# Designing an antibody against 5-carboxymethyl-2-hydroxymuconate isomerase

The target is 5-carboxymethyl-2-hydroxymuconate isomerase from Rhodobacterales: MPHAELKYSADLNIDAPAVLRGIEQLILRHDGGAGACKGRAYPAAAFHHTHCLLTLSMLTKPHRDHAFTQALLADLRAELGRHLNQRCALSVGIQYSDDAYWTGEHIPDA

The starting antibody Fv, with each chain numbered sequentially: VH: EVQLQQSGAELVKPGASVKLSCTASGFTSNHIIIHWVKQRPEKGLEWIGRIFLLNSDTKYDPKFQDKATITADTSSNTAYLQLSSLTSEDTAVYYCAGRSAGYTLYWGQGTTLTVSS VL: DIQMTQSPASLSASVGETVTITCRASGNIKGLLAWYQQKQGKSPQLLVYNADELEDGVPSRFSGSGSGTQYSLKINSLQPEDFGSYYCQHELFFPWTFGGGTKLEIK

A model of the two together, with the target as the first chain:
């Protein structure tokens, strides 16, 4: 299950929900079996340099090789760019998780 | 200046094979994706498959899997579509479409293949 | 595989009219739907991606909408250059199948 963390300097005017939705759509376009991407945004009130950082976490899978990763990185960079109308430093990273990861639905006790 | 240049029209006999080419130029990155699309007269568009030029990874529509072979030469940024055991049903215009980043596709001019006895 | 059913197959309309073309997917495609325009003798051109996003340079009289299995392309105030064929395509799972197309002709 992918996770997206969008961290940016608060001097950027970003429509974070739209960015997070676009990130999920790109992941699905590259890998329709990826499932929902849980996204969150972190505007930084205290920062050094005007910047935007996206970190995407995904499970390692055999089809998520170098070419898959580079194509997805290129699309993620382009997607962030269409939502950024201000000059800034921009960084995008994909981190792959192995079997040291658990995910599931939390259902509260009645 | 992004361009996709396709090879010229082909007239071939049933039972033969043909190899169509698509050369990409002007892209600013090296992870180019090439899609192949078939269009028969009075028919719509059919997606055949796509290839990553970087590592030749391919995906096909299953209905083309025994008909089409998509390959690439990364040194020349060229993708190929080979069609085998040609029949009249293979008579069509074949397009390549390429991209590297974003949603914008750049289309080649199309290659007309005629299969005739 | 996901099948795309596009309707109508052909449509006659006059300049200035508003038309709507629809696509139904056989399964939920989660908004990963593109619309293409193809003029006679030309390569297809992307109009809309992700169901409702316009490609750069596409006039605002085009709009896409829909979710789940139901999608539409609306063309307001038709212009002479809008006549041609239109195709939807889903992009969720391979194969990325096209709809059957809609030929839009001048009345």
């Amino acid at each position: 299950m992918p996770h997206a963390e969008l961290k940016y300097s608060a001097d950027l005017n970003i429509d974070a929900p739209a960015v997070l939705r676009g990130i999920e759509q790109l992941i699905l376009r590259h890998d329709g079996g990826a499932g929902a991407c849980k996204g969150r945004a972190y505007p930084a009130a205290a920062f050094h340099h005007t910047h935007c950082l996206l970190t995407l976490s995904m499970l390692t899978k055999p089809h998520r090789d170098h070419a898959f990763t580079q194509a997805l990185l290129a699309d993620l960079r382009a997607e962030l760019g269409r939502h950024l109308n201000q000059r800034c430093a921009l960084s995008v990273g994909i981190q792959y998780s192995d079997d040291a990861y658990w995910t599931g639905e939390h259902i509260p006790d009645a | 200046e992004v361009q996709l240049q396709q090879s010229g029209a082909e007239l071939v006999k049933p039972g033969a094979s043909v190899k169509l080419s698509c050369t990409a130029s002007g892209f600013t990155s090296n992870h180019i994706i090439i899609h192949w699309v078939k269009q028969r007269p009075e028919k719509g568009l059919e997606w055949i498959g796509r290839i990553f030029l970087l590592n030749s990874d391919t995906k096909y529509d299953p209905k083309f899997q025994d008909k089409a072979t998509i390959t690439a030469d990364t040194s020349s940024n060229t993708a190929y579509l080979q069609l085998s055991s040609l029949t009249s049903e293979d008579t069509a215009v074949y397009y390549c479409a390429g991209r590297s980043a974003g949603y914008t596709l750049y289309w080649g001019q199309g290659t007309t293949l005629t299969v005739s006895s | 595989d996901i099948q795309m059913t596009q309707s109508p197959a052909s449509l006659s309309a006059s300049v200035g009219e508003t038309v709507t073309i629809t696509c139904r997917a056989s399964g939920n495609i989660k908004g990963l739907l593109a619309w293409y325009q193809q003029k006679q003798g030309k390569s297809p051109q992307l109009l809309v991606y992700n169901a409702d996003e316009l490609e750069d340079g596409v006039p605002s009289r085009f709009s896409g909408s829909g979710s789940g299995t139901q999608y539409s392309l609306k063309i307001n105030s038709l212009q002479p250059e809008d006549f041609g064929s239109y195709y939807c395509q889903h992009e969720l799972f391979f194969p990325w199948t096209f709809g059957g197309g809609t030929k839009l002709e001048i009345k």

Nothing here is measured experimentally; the structures and binding effects are all computational predictions.

Trial 1. Heavy Ala101Gly, in CDR-H3, is predicted to bind about as tightly as the starting design, which remains the incumbent, or best design so far. Alanine's methyl group rests against target Ala74, whereas glycine only grazes target Ala74, Asp75 and Ala78. That small hydrophobic contact seems to contribute little.

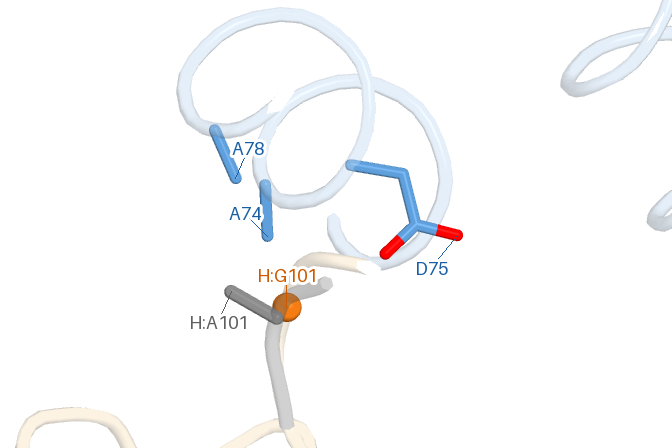
Heavy Ala101Gly, with the old side chain in gray, the new residue in orange, and target Ala74, Asp75 and Ala78 in blue. In every panel, a dashed line is a polar contact in that particular model; the description keeps to bonds found in a majority of the models.

Trial 2. With heavy His31Ser in CDR-H1 and heavy Gly102Asn in CDR-H3, the antibody is predicted to bind far more weakly. In the incumbent, the histidine lies against target Gln70 and the glycine's backbone hydrogen-bonds to target Asp75. The variant cannot be placed reliably on the target. Giving the glycine a side chain might crowd or reshape the loop, but this trial cannot separate the two mutations.

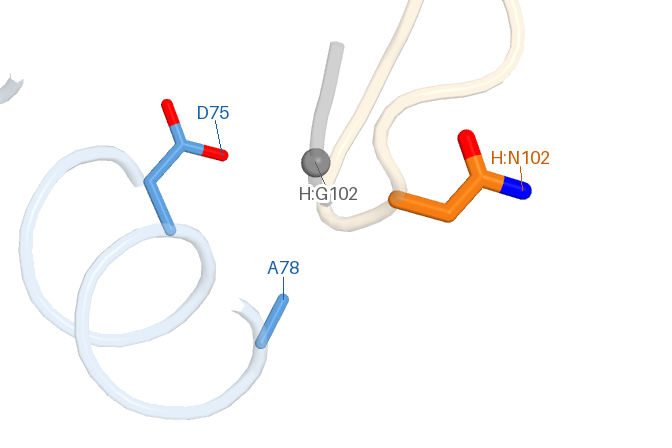
Heavy Gly102Asn, shown with target Asp75 and Ala78.

Trial 3. Heavy Arg99Lys, in CDR-H3, is predicted to bind more tightly and becomes the incumbent. Both side chains form a salt bridge with target Asp75, and both bring a positive charge close to that of target Arg29. Lysine's smaller charged tip may fit this mixed environment more easily, though the contacts themselves do not explain the gain.

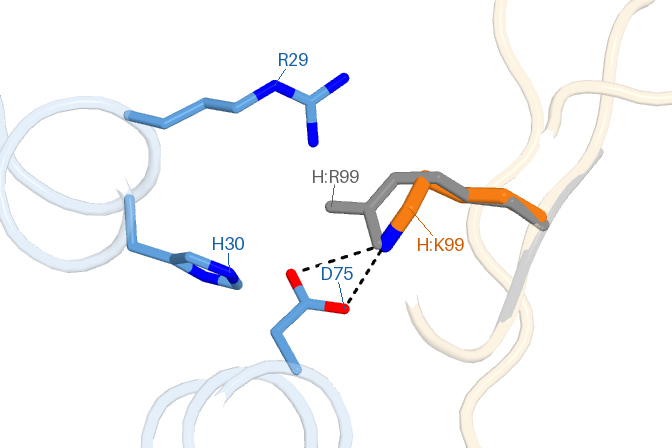
Heavy Arg99Lys, shown with target Arg29, His30 and Asp75.

Trial 4. Pairing heavy Tyr103Met in CDR-H3 with light Tyr49Trp in the framework gives a design predicted to bind more weakly. Methionine keeps tyrosine's contacts with target Leu26 and Arg29. Tryptophan leans on target Arg82, which its predecessor hardly reached, and light Leu32 picks up target Gln25. The extra contacts bring no net benefit. Losing the aromatic ring at heavy 103 is one possible cost, but either mutation could be responsible.

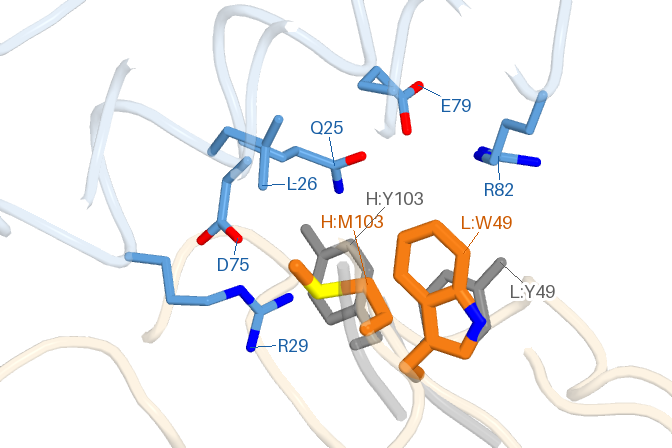
Heavy Tyr103Met and light Tyr49Trp, with target Gln25, Leu26, Arg29, Asp75, Glu79 and Arg82.

Trial 5. Heavy Tyr103Glu is predicted to bind much more weakly than the incumbent. Tyrosine sits against target Leu26 and Arg29, while the glutamate variant yields no trustworthy model of the complex. An acid might look like a natural partner for arginine, but it is probably a poor substitute for a broad ring beside a hydrophobic leucine.

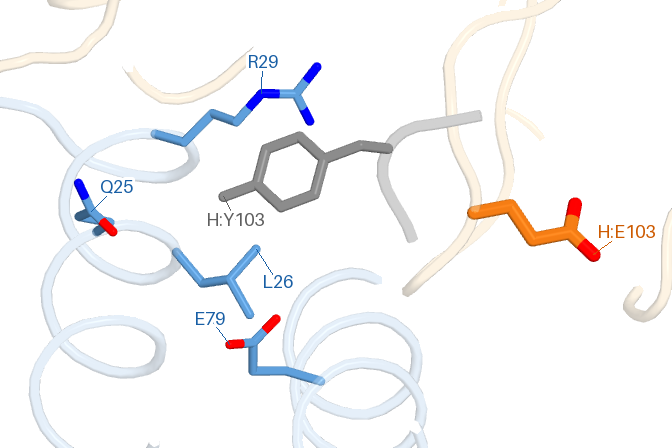
Heavy Tyr103Glu overlaid on the earlier design's pose, with target Gln25, Leu26, Arg29 and Glu79.

Trial 6. After heavy Ser100Pro, also in CDR-H3, the design is predicted to bind far more weakly. Serine only brushes target Ala74 and Asp75, yet with proline the antibody finds no convincing position on the target. Proline restricts the backbone and lacks an amide hydrogen, so it may distort the loop that presents the neighboring contact residues.

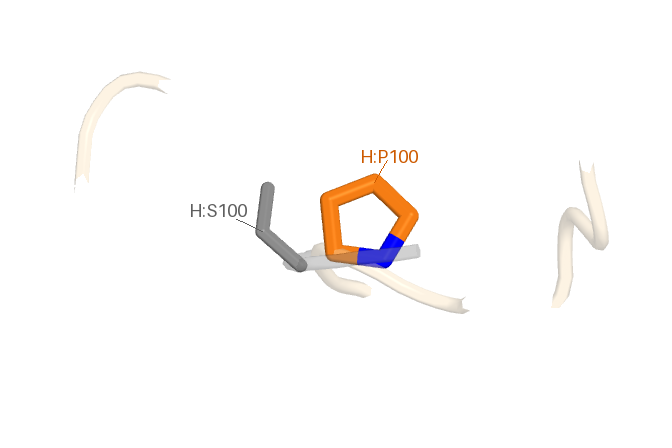
Heavy Ser100Pro, with no target residue near enough to be drawn.

Trial 7. Heavy His31Pro, in CDR-H1, is predicted to bind more tightly, and the mutation is carried forward. In the incumbent, histidine makes only glancing contact with target Gln70 and Ala71, whereas proline settles against both. Its compact ring may fit this helical surface better than the bulkier histidine.

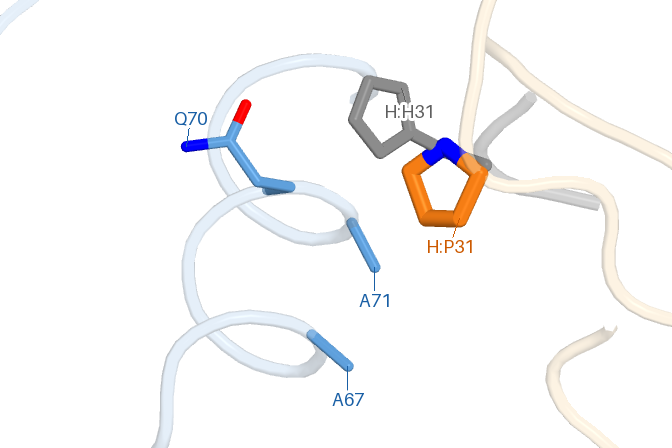
Heavy His31Pro, shown with target Ala67, Gln70 and Ala71.

Trial 8. In CDR-L1, light Leu32Asn produces a variant predicted to bind much more weakly. Leucine nestles against target Leu28 and Arg29; with asparagine, the complex is too uncertain to interpret. The two side chains are similar in size, which suggests that a polar amide cannot replace leucine's hydrophobic surface here.

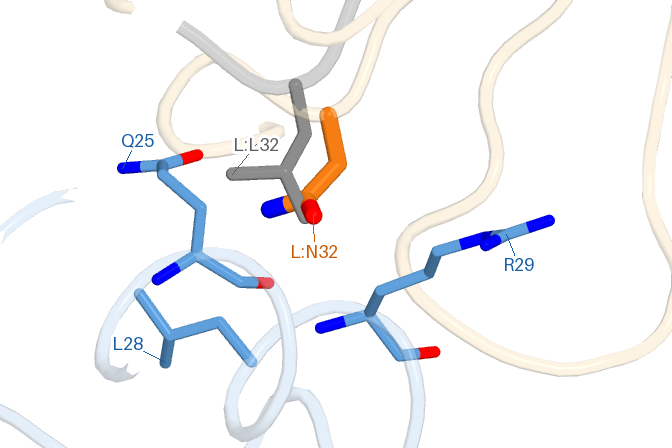
Light Leu32Asn, shown with target Gln25, Leu28 and Arg29.

Trial 9. A design carrying heavy Phe52Arg in CDR-H2 and light Tyr49Phe in the framework is predicted to bind more tightly, and both mutations join the incumbent. The old phenylalanine at heavy 52 rests on target Ala67 and Ala71, while arginine only skims those two and target Phe68. Light 49, now without its hydroxyl, makes fuller contact with target Arg82. Elsewhere, heavy Asn30 gains contact with target Ala74 and a hydrogen bond to target Arg77, while light Asn50 loses its hydrogen bond to target Gln25. Neither mutation can be credited alone.

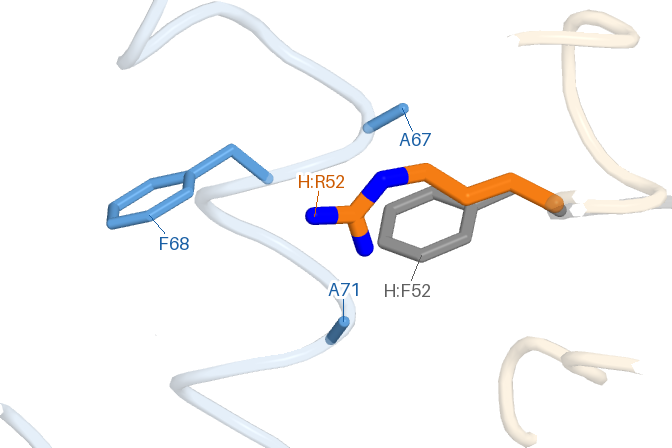
Heavy Phe52Arg, shown with target Ala67, Phe68 and Ala71.

Trial 10. Combining light Leu32Thr in CDR-L1 with light Phe93Arg in CDR-L3 gives an antibody predicted to bind far more weakly. Threonine gives up leucine's packing against target Leu28 and Arg29, keeping just faint contact with target Gln25 and Leu28. Phenylalanine covers the target loop at Gly32 and Gly33, but arginine scarcely reaches the first of them. Heavy Lys99 now lies against target Arg29, and light Leu92 forms a main-chain hydrogen bond with target Gly32. These gains apparently do not offset the lost hydrophobic packing, though each mutation's share is unknown.

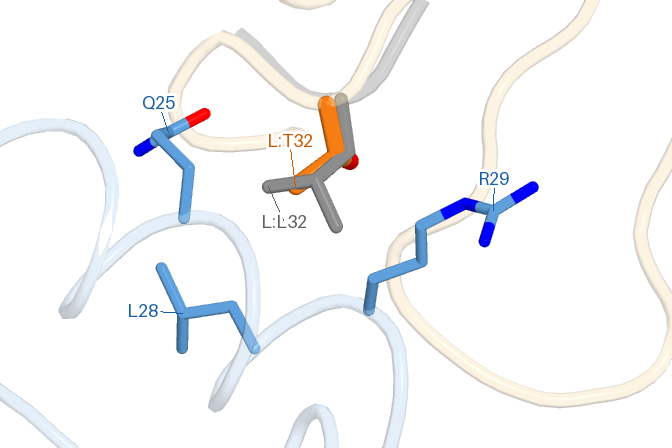
Light Leu32Thr, shown with target Gln25, Leu28 and Arg29.

Trial 11. Heavy Lys99Asp leaves predicted binding about the same, so lysine stays. Reversing the charge trades the salt bridge with target Asp75 for one with target Arg29, previously a like-charged neighbor. That arginine also gains hydrogen bonds with heavy Thr104 and the backbone of heavy Gly102, and light Asp52 forms a salt bridge with target Arg21. However, heavy Asn30 and Ala101 lose their packing against target Ala74, as does heavy Tyr103 against target Arg29. The gains and losses appear to cancel.

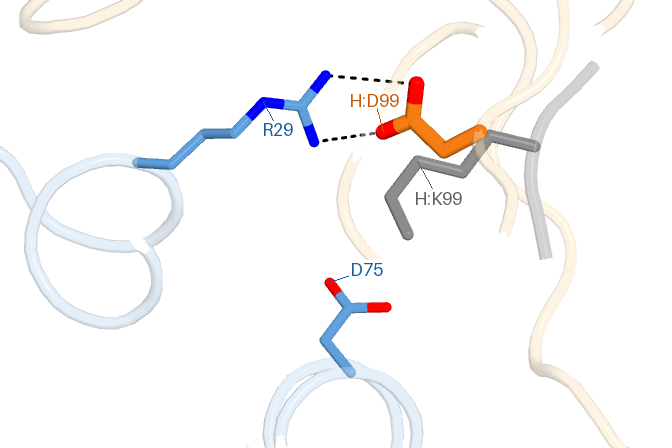
Heavy Lys99Asp, shown with target Arg29 and Asp75.

Trial 12. Light Leu32Ala is predicted to bind more weakly. Alanine lacks leucine's reach to target Leu28 and Arg29 and merely grazes target Gln25. Light Phe93 also loses contact with target Gly33, although light Asp52 gains a salt bridge to target Arg21. Taken with the asparagine result, this suggests that light 32 needs both bulk and nonpolar character.

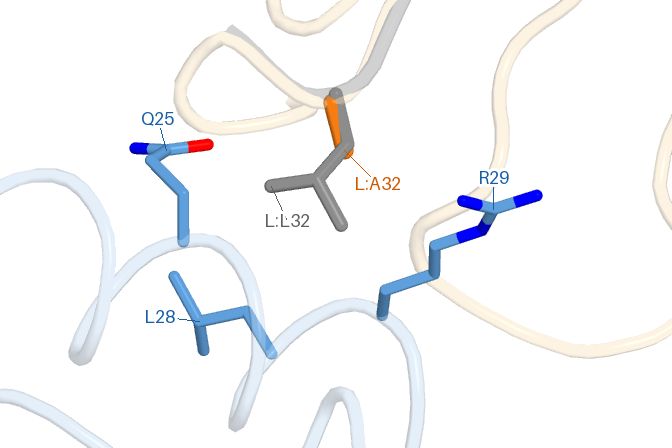
Light Leu32Ala, shown with target Gln25, Leu28 and Arg29.

Trial 13. With heavy Asn55Asp, in CDR-H2, the design is predicted to bind about as tightly as before, and the incumbent stands. Both residues touch target Ala67. The new negative charge sits near that of target Asp65, which also gains a salt bridge from heavy Arg52, while heavy Pro31 loses its packing against target Ala71. Attraction and repulsion may roughly balance.

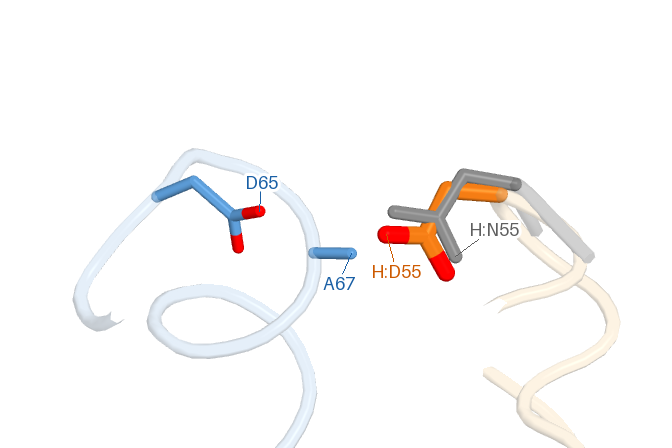
Heavy Asn55Asp, shown with target Asp65 and Ala67.

Trial 14. Heavy Asn30Ser, in CDR-H1, makes no clear difference to predicted binding and is not kept. Asparagine lies against target Ala74 and hydrogen-bonds to target Arg77; the shorter serine retains only a trace of the first contact. Heavy Pro31 again slips off target Ala71. The hydrogen bond seems dispensable, perhaps because water can satisfy the same groups.

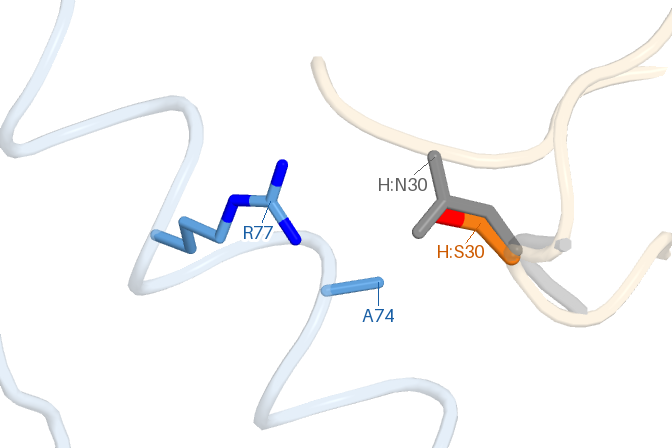
Heavy Asn30Ser, shown with target Ala74 and Arg77.

Trial 15. When heavy Lys99Arg is combined with light Leu32Glu, the antibody is predicted to bind far more weakly. In the incumbent, lysine pairs with target Asp75 and leucine meets target Leu28 and Arg29, but the variant gives no dependable structure to compare. Both mutations may contribute: one reverses an earlier gain, and the other puts a charge where a hydrophobic side chain has fared best.

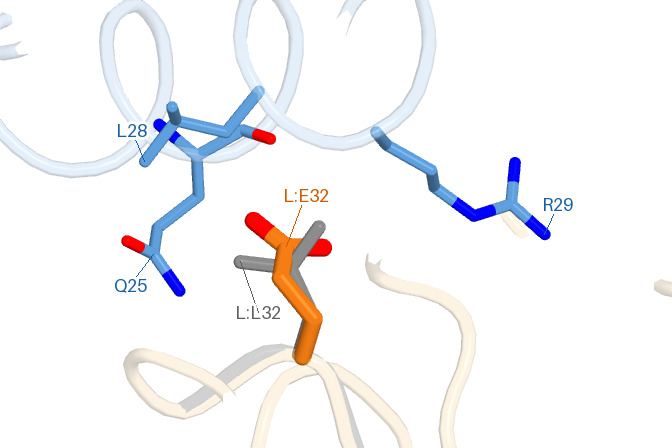
Light Leu32Glu overlaid on the earlier design's pose, with target Gln25, Leu28 and Arg29.

Trial 16. Heavy Tyr103Trp is predicted to bind more tightly and takes over as the incumbent. Tryptophan preserves tyrosine's contacts with target Leu26 and Arg29 and extends to target Gln25. It adds a backbone hydrogen bond with target Arg29 and a hydrogen bond to target Glu79. Nearby, light Leu32 gains contact with target Gln25 and light Asn50 recovers its hydrogen bond there, though light Glu53 now sits near the like-charged target Glu79. The indole ring probably suits this site because it combines a wide packing surface with a hydrogen-bond donor.

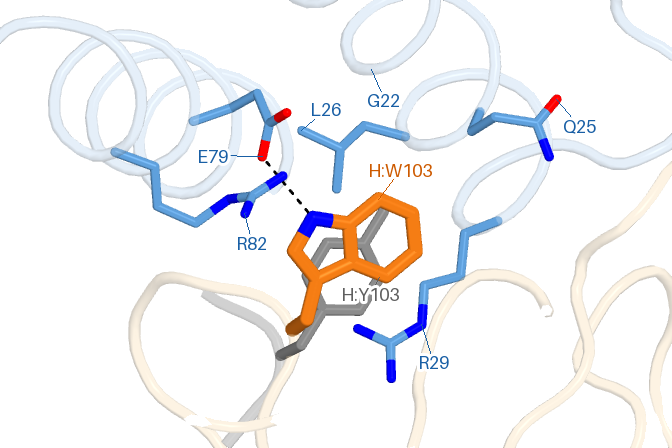
Heavy Tyr103Trp, with target Gly22, Gln25, Leu26, Arg29, Glu79 and Arg82.

Trial 17. For heavy Pro31Ser, predicted binding is essentially unchanged, and proline is retained. Proline contacts target Gln70 and Ala71, while serine keeps only the latter. The earlier gain here may therefore owe more to replacing histidine with something small than to proline's rigidity. This also points toward heavy Gly102Asn as the problem in trial 2, although the surrounding design has since changed.

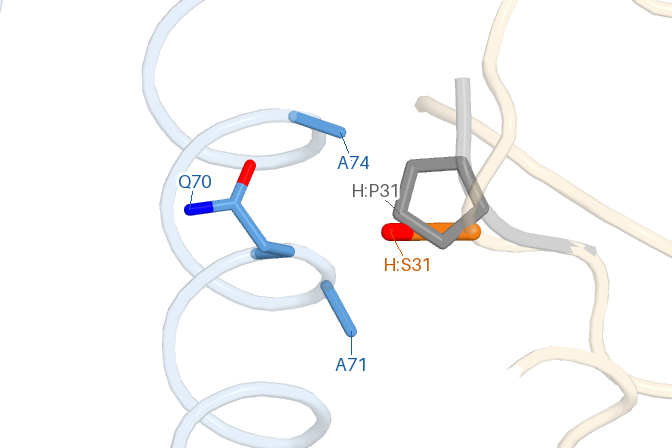
Heavy Pro31Ser, shown with target Gln70, Ala71 and Ala74.

Trial 18. Heavy Leu54Val, in CDR-H2, is predicted to bind about as tightly as the incumbent, which keeps its leucine. Leucine spans target Ala67 and Gln70, whereas valine hardly reaches target Ala67, and heavy Asn55 loses its packing there too. These contacts appear to carry little weight.

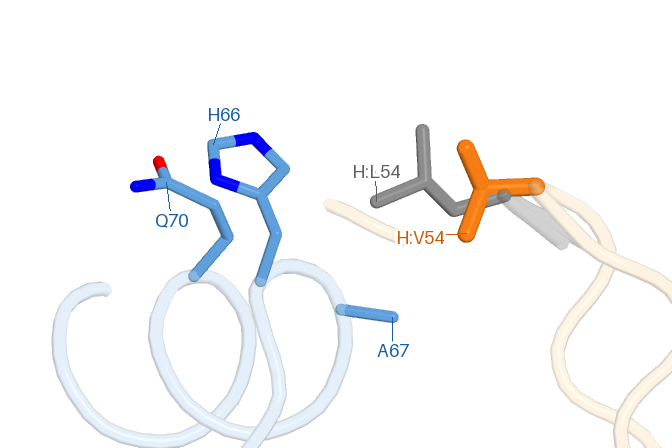
Heavy Leu54Val, shown with target His66, Ala67 and Gln70.

The best design overall is the incumbent from trial 16, which is predicted to bind far more tightly than the start and has a confidently modelled interface. It carries heavy His31Pro, Phe52Arg, Arg99Lys and Tyr103Trp, along with light Tyr49Phe.

Its sequence is: VH: EVQLQQSGAELVKPGASVKLSCTASGFTSNPIIIHWVKQRPEKGLEWIGRIRLLNSDTKYDPKFQDKATITADTSSNTAYLQLSSLTSEDTAVYYCAGKSAGWTLYWGQGTTLTVSS VL: DIQMTQSPASLSASVGETVTITCRASGNIKGLLAWYQQKQGKSPQLLVFNADELEDGVPSRFSGSGSGTQYSLKINSLQPEDFGSYYCQHELFFPWTFGGGTKLEIK

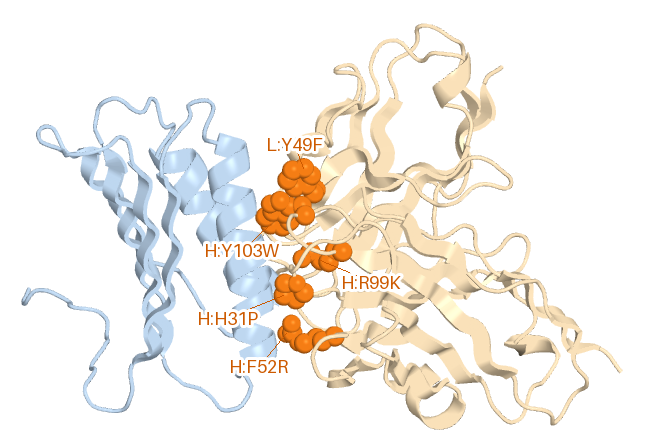
The whole final complex, with the target in pale blue, the antibody in pale orange, and side chains that differ from the start as orange spheres.

The predictions favor a binder that covers target Gln25, Leu26, Leu28 and Arg29 with large, mostly nonpolar side chains. Tryptophan does best at heavy 103, where it also bonds to target Glu79, and leucine does best at light 32. Light Glu91 and Trp96 contact target Arg29 as well, though neither is varied here.

Toward target Asp75, the favored CDR-H3 keeps heavy Ser100 and Gly102. Heavy 99 does better with lysine than arginine, and about equally well with aspartate. Heavy 31 suits a small residue such as proline or serine against target Ala71, while heavy Arg52 and light Phe49 are supported only as a pair. Heavy 30, 54, 55 and 101 tolerate the modest changes tried.

The predictions argue against a small or polar residue at light 32, glutamate at heavy 103, proline at heavy 100 and, less certainly, replacing heavy Gly102 or light Phe93. On this target they favor preserving hydrophobic packing and the CDR-H3 backbone over adding salt bridges.